Biochemist: One residue dominates my view of this site: a phenylalanine on a strand of the target, with several of the binder's side chains gathered around it. The target is a DUF4286 family protein from Chitinophagaceae, and the binder is a minibinder of 76 residues. Here are the two chains.
Target: MILYNVTIKPDWDIHEAWVEWMKGEHFNDMQSTGLIKRCQLLRLLDMDESDGPTYACQYFLDGLADYQEYLDKFADDMRQRGDRLWAGKYVAFRSLMEIVN
Starting binder: SEEIEISAEIEEVNGDIILRIKMRIGGQHYEAELSVERGKVTTVSFPDLQQPDKVIRFTVFLDDNDDVYVSVEVED

The predicted pose of the binder on its target:
């Protein structure tokens, strides 16, 4: 199983609205692709929060082929949806992992 | 040994400048998306969620000619 992790630090002034959007609309959109089986939102503890809180958006996929299909077919659209609302108001770091347990 | 390969693109979205950085670190592919301002150094750190004692630190500078300078460090 593949974990696509997006670590995001939204600005303090928009972070509550961003969390509600993420948990509701965006996670539903991601799961509607049929490629992302589960979504999870975590807030990181013990972080420097001077510039905002830090969250991990975790997307679970069955395999690398599903991740590649997500990139090919949906990723640009999902990025554009986020950009309409949040561009310039967060920083992000994306990484890809295999779950080995 | 740890090999770092980096490419970066700038994009302006609604008047905000977004730096998109693609990296390969230790054979792993990563992407970062940072809000930057021309003429300012921006420093951002992210934990490696699989190795919580390691931090990935970005130091970036976008000059007035749209030339991008990126430093990426992995710290214990």
């Amino acid at each position: 199983m593949i974990l696509y992790n997006v670590t995001i630090k939204p600005d303090w002034d928009i972070h509550e609205a961003w969390v509600e959007w993420m948990k509701g609309e965006h996670f539903n959109d991601m799961q509607s692709t049929g490629l992302i089986k589960r979504c999870q939102l975590l807030r990181l503890l013990d972080m420097d929060e001077s510039d905002g809180p830090t969250y991990a958006c975790q997307y679970f996929l069955d395999g690398l082929a599903d991740y590649q299909e997500y990139l090919d077919k949906f990723a640009d659209d999902m990025r554009q949806r986020g950009d309409r609302l949040w561009a310039g108001k967060y920083v992000a770091f994306r990484s890809l992992m295999e779950i080995v347990n | 040994s740890e090999e770092i390969e980096i490419s970066a693109e700038i994009e302006e979205v609604n008047g905000d400048i977004i730096l998109r950085i693609k990296m390969r670190i230790g054979g792993q592919h990563y992407e970062a998306e940072l809000s930057v301002e021309r003429g300012k150094v921006t420093t951002v750190s992210f934990p490696d969620l699989q190795q919580p004692d390691k931090v990935i630190r970005f130091t970036v500078f976008l000059d007035d000619n749209d030339d991008v300078y990126v430093s990426v460090e992995v710290e214990d």
The phenylalanine is the target's Phe93. What surrounds it?

Structural biologist: The binder's Met23, Tyr30, Phe46, Ile56 and Phe58 all pack against it. Beside it, strand 3 of the binder pairs with the target's strand: the backbones of the binder's Glu31 and Glu33 hydrogen-bond with those of the target's Arg94 and Ala92. Charges sit toward one side, where the binder's Arg20 forms a salt bridge with the target's Asp83, and its Glu33 forms one with the target's Arg94. These structures, and every change in binding we discuss, come from a computational model judging predicted interfaces, not from measurement.

Biochemist: Then let's take the candidates in order, each judged against the template, the best design so far. All mutations are in the binder. The first combines Val13Leu in strand 1 with Gln28Arg and Ala32Tyr in strand 3. What do they do to the strength of the complex?

Structural biologist: They weaken it greatly, by prediction, so the template stays. In the template, Val13 packs on the target's Ala87, while Gln28 lies near Leu96 and Ala32 near Ala92 and Phe93. The model can't place this variant reliably, so its new contacts are unreadable. Two of the changes add considerable bulk at a close-fitting strand, which may be the trouble, but the three can't be separated.

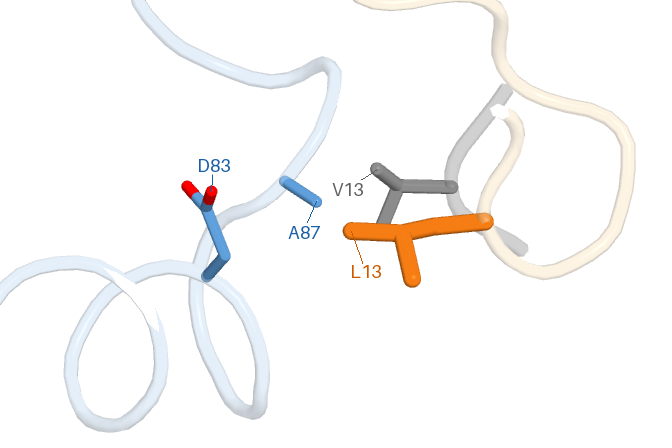
Close-up of Val13Leu, with the old side chain in gray, the new one in orange and the target's Asp83 and Ala87 in blue. Only one of the repeated predictions is pictured each time, with dashes for its possible hydrogen bonds; some don't hold up in repeat predictions, and the text doesn't count them.

Biochemist: Next, Ser35Tyr alone, also in strand 3. Could it boost the binder's hold on the target?

Structural biologist: No, it is predicted to loosen that hold, and the template is kept. Ser35 is small: its side chain hydrogen-bonds to the backbone of the target's Gly88 and Tyr90, and it packs on Gly88. With tyrosine there, no trustworthy arrangement emerges. My inference is that the larger ring doesn't fit this version of the interface.

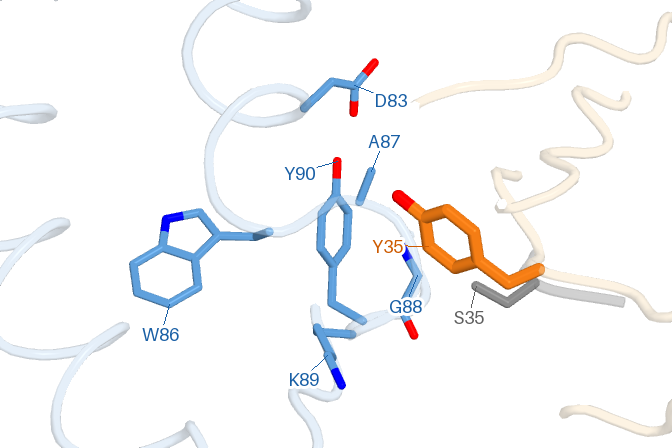
Close-up of Ser35Tyr, with the target's Asp83, Trp86, Ala87, Gly88, Lys89 and Tyr90.

Biochemist: The following candidate pairs Glu2Val, in a loop, with Ile10Leu in strand 1. Would you expect them to help the binder engage the target?

Structural biologist: No, predicted engagement seems unaffected, and the template stands. Neither position has a lasting contact with the target before or after, which probably explains the indifference.

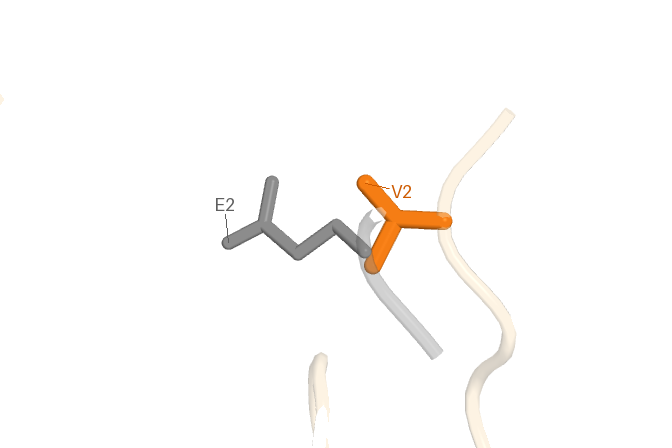
Close-up of Glu2Val, where no target residue is close enough to be drawn.

Biochemist: Now Met23Glu, in strand 2. True or false: compared with the template, it changes binding very little.

Structural biologist: False; binding is predicted to deteriorate badly. The template keeps Met23, which packs on the target's Phe93. Glutamate leaves the model without a dependable pose. A negative charge is poorly suited to the space beside an aromatic ring, so losing a nonpolar partner there is the likely reason.

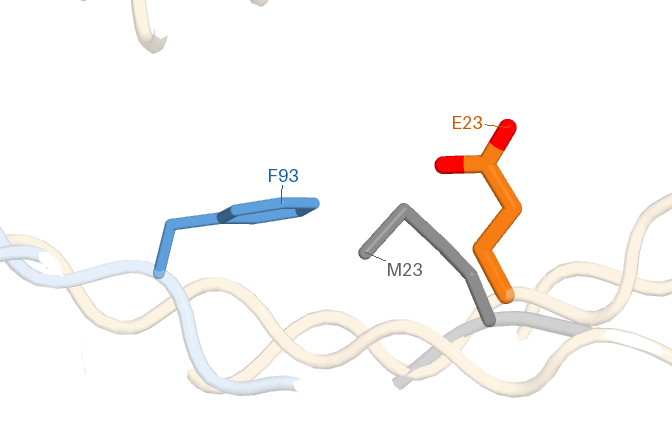
Close-up of Met23Glu, with the target's Phe93.

Biochemist: Gln50Ser is in a loop. How does it affect the thermodynamic favourability of binding?

Structural biologist: It leaves it unaffected, according to the model, so the template doesn't change. Both the glutamine and the shorter serine pack on the target's Met97. Elsewhere, the binder's Val13 now reaches Asp83 and Glu31 packs on Arg94, while Met23 loses Phe93. With the local contact kept, a level result is unsurprising.

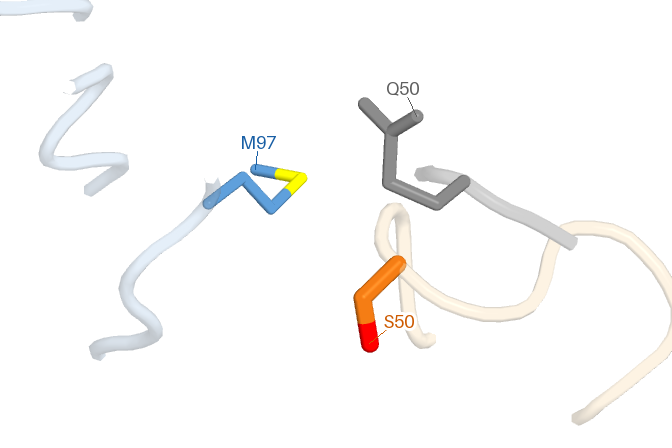
Close-up of Gln50Ser, with the target's Met97.

Biochemist: Ile56Glu is in strand 5. Is that a gain or a loss for binding, in your view?

Structural biologist: Seemingly a loss, and a large one in the predictions. The template retains Ile56, which packs on the target's Phe93. No firm pose exists for the glutamate version. As at position 23, I'd infer that a charge is out of place in this greasy patch.

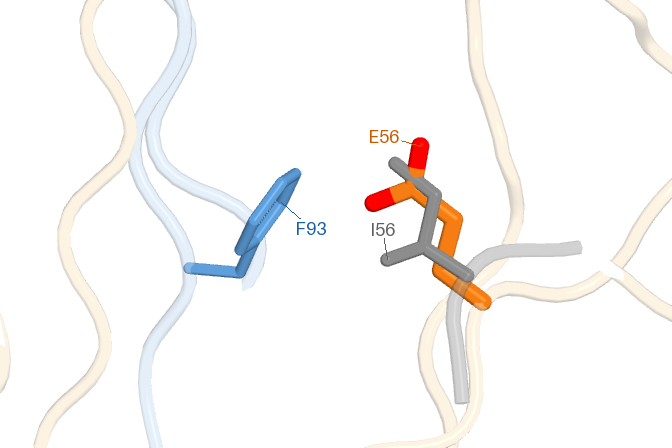
Close-up of Ile56Glu, with the target's Phe93.

Biochemist: The next candidate carries Glu31Ala and Glu33Asp in strand 3, plus Leu49Phe in a loop. What do they do to the strength of the complex?

Structural biologist: Nothing notable, on the model's reckoning, and the template remains. Residue 31 keeps its hydrogen bond with the target's Arg94 because backbone, not side chain, makes it. Asp33 still pairs with the backbone of Ala92 and keeps the salt bridge to Arg94, but gives up Glu33's hydrogen bond and packing on Tyr90. Phe49 adds Leu44 and Met97 to the Asn5 contact that Leu49 had. These gains and losses may offset one another, though the set doesn't show each one's share.

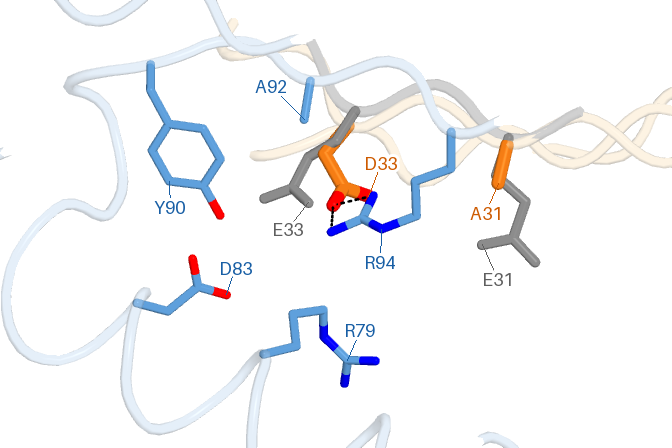
Close-up of Glu33Asp and Glu31Ala, with the target's Arg79, Asp83, Tyr90, Ala92 and Arg94.

Biochemist: Now three together: Leu34Asp in strand 3, with Ile56His and Phe58Leu in strand 5. Could they boost binding?

Structural biologist: No, the model predicts a severe drop in binding, so none is carried forward. In the template, Leu34 packs on the target's Val91, and Ile56 and Phe58 both pack on Phe93. The variant has no pose worth interpreting. Placing a charge against Val91 and a more polar ring near Phe93 could each hurt, but the blame can't be divided.

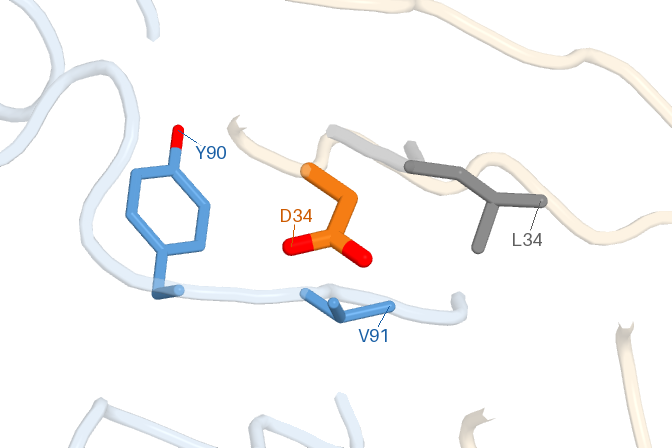
Close-up of Leu34Asp, with the target's Tyr90 and Val91.

Biochemist: Asp16Tyr in strand 2 comes with Glu31Phe and Ala32Tyr in strand 3. Should this help the binder engage the target?

Structural biologist: No, it should hinder engagement, and the predicted drop is large. The template stays, with Asp16 packing on the target's Gly88, residue 31 pairing with Arg94 through its backbone, and Ala32 just within reach of Ala92 and Phe93. The new interface is unresolved. Three bulky rings at once may simply be too much, but the result singles out none of them.

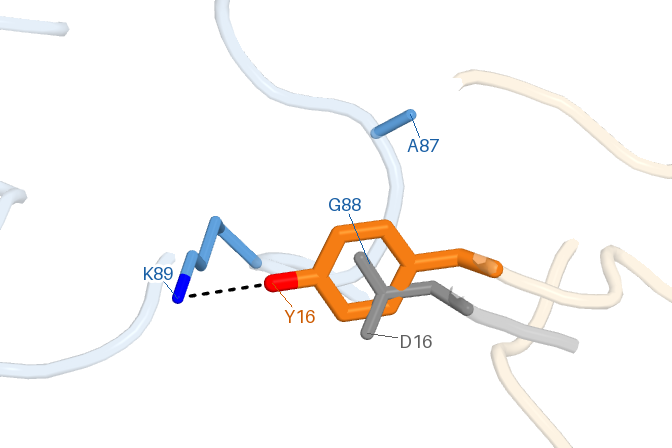
Close-up of Asp16Tyr, with the target's Ala87, Gly88 and Lys89.

Biochemist: True or false: Phe46Glu with Pro47Leu, both in strand 4, changes binding very little compared with the template.

Structural biologist: False; binding deteriorates sharply in the predictions, and the template is unchanged. There, Phe46 packs on the target's Thr7, Val91, Ala92 and Phe93, while Pro47 rests on Leu44 and Met47. What replaces those contacts is unclear. Swapping a broad aromatic side chain for a charged one is a plausible cause, but Pro47Leu was never tried separately.

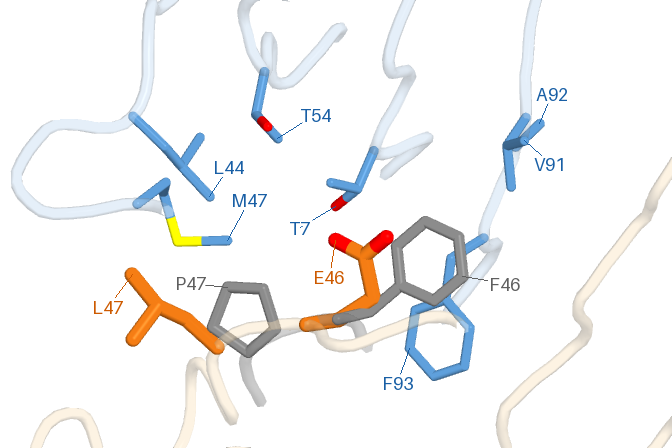
Close-up of Phe46Glu and Pro47Leu, with the target's Thr7, Leu44, Met47, Thr54, Val91, Ala92 and Phe93.

Biochemist: Asp16Ala revisits strand 2 as a single mutation. How is the favourability of binding affected?

Structural biologist: It goes up, the model suggests, and Asp16Ala enters the template. Asp16 packed on the target's Gly88; Ala16 only grazes Ala87 and Gly88. Nearby, the binder's Val13 gains a contact with Asp83, and Glu33 trades packing on Tyr90 for packing on Arg94. Perhaps a small, uncharged side chain simply suits these small neighbours better than a charged one.

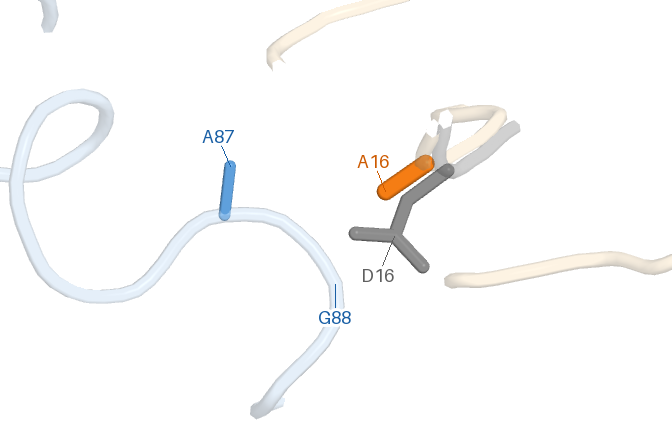
Close-up of Asp16Ala, with the target's Ala87 and Gly88.

Biochemist: On that template, Ser35Tyr returns, joined by Leu49Met and Gln50Ser in the loop. A gain or a loss?

Structural biologist: Seemingly a gain, by prediction, and all three join the template. Ser35 packed on the target's Gly88 and hydrogen-bonded to the backbone of Tyr90. Tyr35 instead hydrogen-bonds to Asp11 and packs on Gly88, Lys89, Tyr90 and Val91. Met49 keeps Leu49's contact with Asn5, and Ser50 sits more firmly on Met97 than Gln50 did. The ring's wider reach may help, yet Ser35Tyr alone was predicted to do worse on the starting design. Its value seems to depend on context, and we can't say whether Ala16 or the loop changes make the difference.

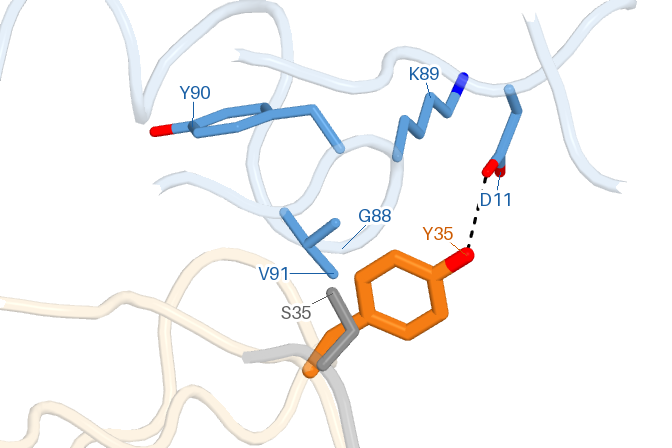
Close-up of Ser35Tyr, with the target's Asp11, Gly88, Lys89, Tyr90 and Val91.

Biochemist: Then Asn14Ala and Gln51Val, both in loops, with Tyr69Asp in strand 6. What do they do to the strength of the complex?

Structural biologist: They weaken it greatly, the model predicts, so the template keeps its residues. Asn14 had a light touch on the target's Asp83 and Arg84, which alanine loses; positions 51 and 69 have no steady contact with the target before or after. Tyr35 also loses its hydrogen bond to Asp11 and its packing on Lys89 and Tyr90, while Met49 gains Leu44. Those losses fit the outcome, but not one of the three mutations can be held responsible on its own.

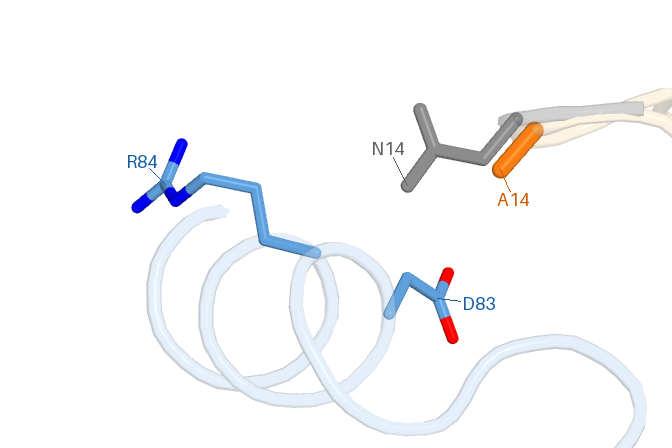
Close-up of Asn14Ala, with the target's Asp83 and Arg84.

Biochemist: Gln28Asn, in strand 3, keeps the same amide group on a shorter side chain. Could it boost binding?

Structural biologist: No, binding is predicted to fall by a wide margin, and Gln28 stays in the template. Its side chain hydrogen-bonds to the backbone of the target's Leu96; Asn28 makes no steady contact at all. Tyr35's hydrogen bond to Asp11 disappears too. The likeliest reading is that asparagine is too short to reach.

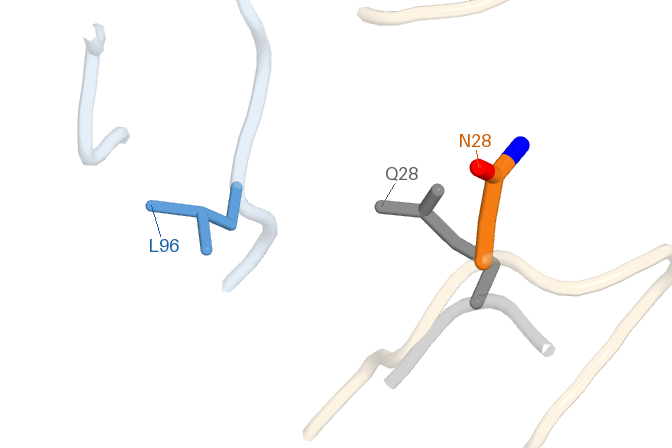
Close-up of Gln28Asn, with the target's Leu96.

Biochemist: Lys54Arg is in a loop and keeps the positive charge. Should it help the binder engage the target?

Structural biologist: Yes, it should help, on the model's estimate, and Arg54 joins the template. Yet neither lysine nor arginine touches the target. The binder's Glu11 no longer sits close to the like-charged Asp83, but linking that to position 54 would be guesswork. The contacts leave this gain unexplained.

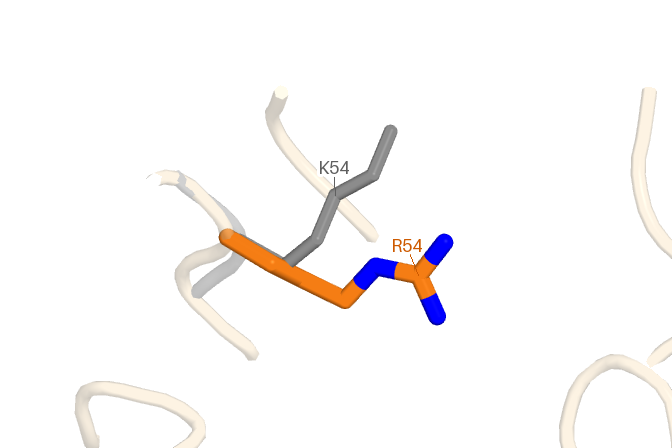
Close-up of Lys54Arg, where no target residue is close enough to be drawn.

Biochemist: Back to strand 2 for Met23Leu. True or false: it changes binding very little compared with the template.

Structural biologist: False; binding improves in the predictions, and Leu23 is carried forward. Oddly, Met23 packed on the target's Phe93, whereas Leu23 has no steady contact there. Leucine does keep the position nonpolar, unlike the glutamate tried earlier, but the contacts don't account for an improvement.

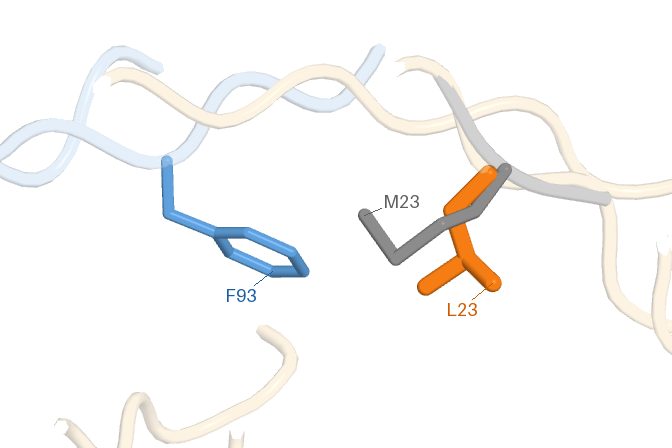
Close-up of Met23Leu, with the target's Phe93.

Biochemist: Leu34Ile in strand 3 is paired with Asp53Gly in a loop. How do they affect the favourability of binding?

Structural biologist: It goes up, by the model's account, and both mutations enter the template. Ile34 packs on the target's Val91 just as Leu34 did, and position 53 touches nothing on the target in either form. Isoleucine preserves the nonpolar match, but the gain itself can't be assigned to either mutation.

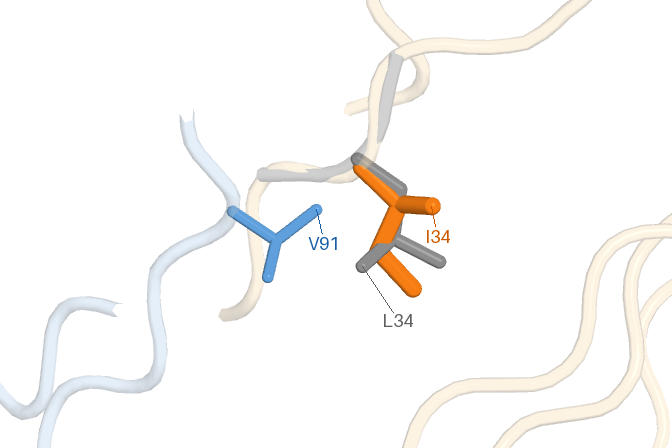
Close-up of Leu34Ile, with the target's Val91.

Biochemist: Asp76Asn removes a charge at the very end of the chain. A gain or a loss?

Structural biologist: Seemingly neither; the model calls it a wash, and the template keeps Asp76. Neither side chain contacts the target, so the charge probably matters little here.

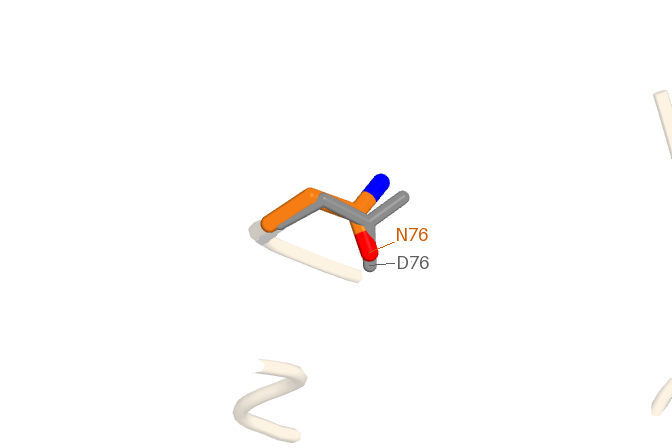
Close-up of Asp76Asn, where no target residue is close enough to be drawn.

Biochemist: And Val44Trp, in strand 4? What does that much larger side chain do to the strength of the complex?

Structural biologist: Nothing notable is predicted, so Val44 remains. Valine packs on the target's Val91; tryptophan does too, and adds Lys9 and Asp51. The binder's Arg20 also packs on Arg79, and Pro47 on Leu44. Perhaps the cost of settling a bulky ring beside charged residues cancels the benefit of the extra contact.

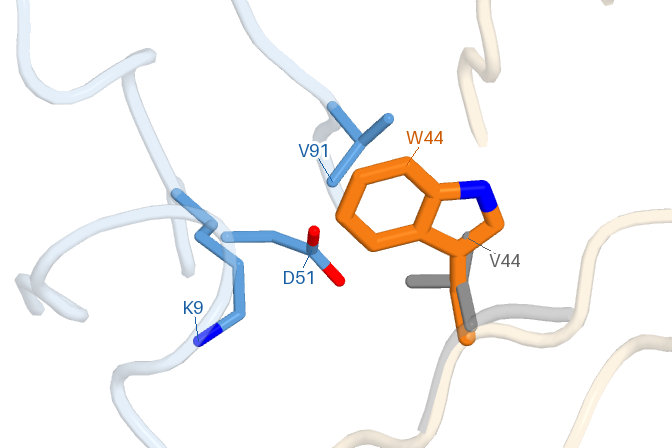
Close-up of Val44Trp, with the target's Lys9, Asp51 and Val91.

Biochemist: Where does that leave us?

Structural biologist: The best design is the template as it stood after Leu34Ile and Asp53Gly. It also carries Asp16Ala, Met23Leu, Ser35Tyr, Leu49Met, Gln50Ser and Lys54Arg. It is predicted to bind far better than the starting design, with a confidently modelled interface, though whether it truly binds is unknown.
Final binder: SEEIEISAEIEEVNGAIILRIKLRIGGQHYEAEIYVERGKVTTVSFPDMSQPGRVIRFTVFLDDNDDVYVSVEVED

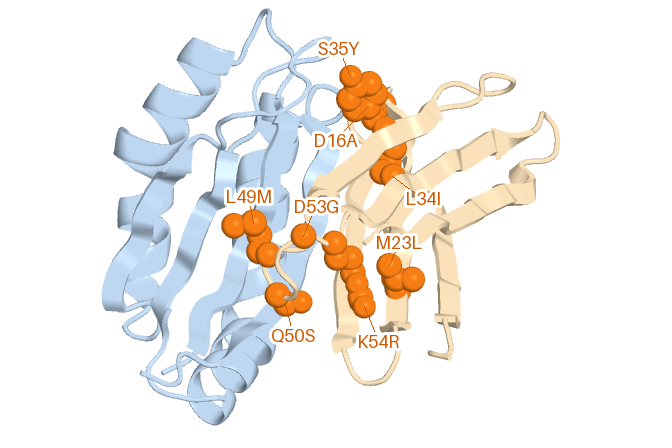
The whole final complex, with the target in pale blue, the binder in pale orange and the side chains that differ from the start as orange spheres.

Biochemist: So what does this target want from a binder?

Structural biologist: First, the predictions favor a nonpolar surface around the target's Phe93 and Val91. Positions 23 and 56 should stay uncharged and greasy, since glutamate alone was predicted to be very costly at each. Phe46 and Phe58 look worth keeping as aromatics, and position 34 as leucine or isoleucine, though the damaging changes at those three came in company.

Second, they favor a strand that pairs with the target's Ala92 and Arg94. The backbone does that work at 31 and 33, so alanine at 31 was tolerated. An acid at 33 can also hold Arg94, and aspartate served in a neutral combination. At 28, glutamine's length appears to matter for reaching the backbone of Leu96.

Biochemist: And the edges of the site?

Structural biologist: Near the target's Gly88, small and uncharged is favored at 16. Tyrosine at 35 can span Asp11 to Val91, but only in the right surroundings. Asn14 hydrogen-bonds to the backbone of Asp83 in the final model, and Arg20 forms a salt bridge with that same residue. Keeping both seems prudent, though Asn14 was changed only in company and Arg20 not at all. The loop at 49 and 50 is more forgiving, provided it still covers Asn5 and Met97.

Biochemist: What should a designer avoid?

Structural biologist: Charges facing Phe93, above all. Then bulk for its own sake: tryptophan at 44 touched more of the target for no predicted benefit, and groups of large rings fared badly. Finally, avoid reading too much into contacts, because Lys54Arg and Met23Leu were both predicted to help without any new contact of their own to explain it.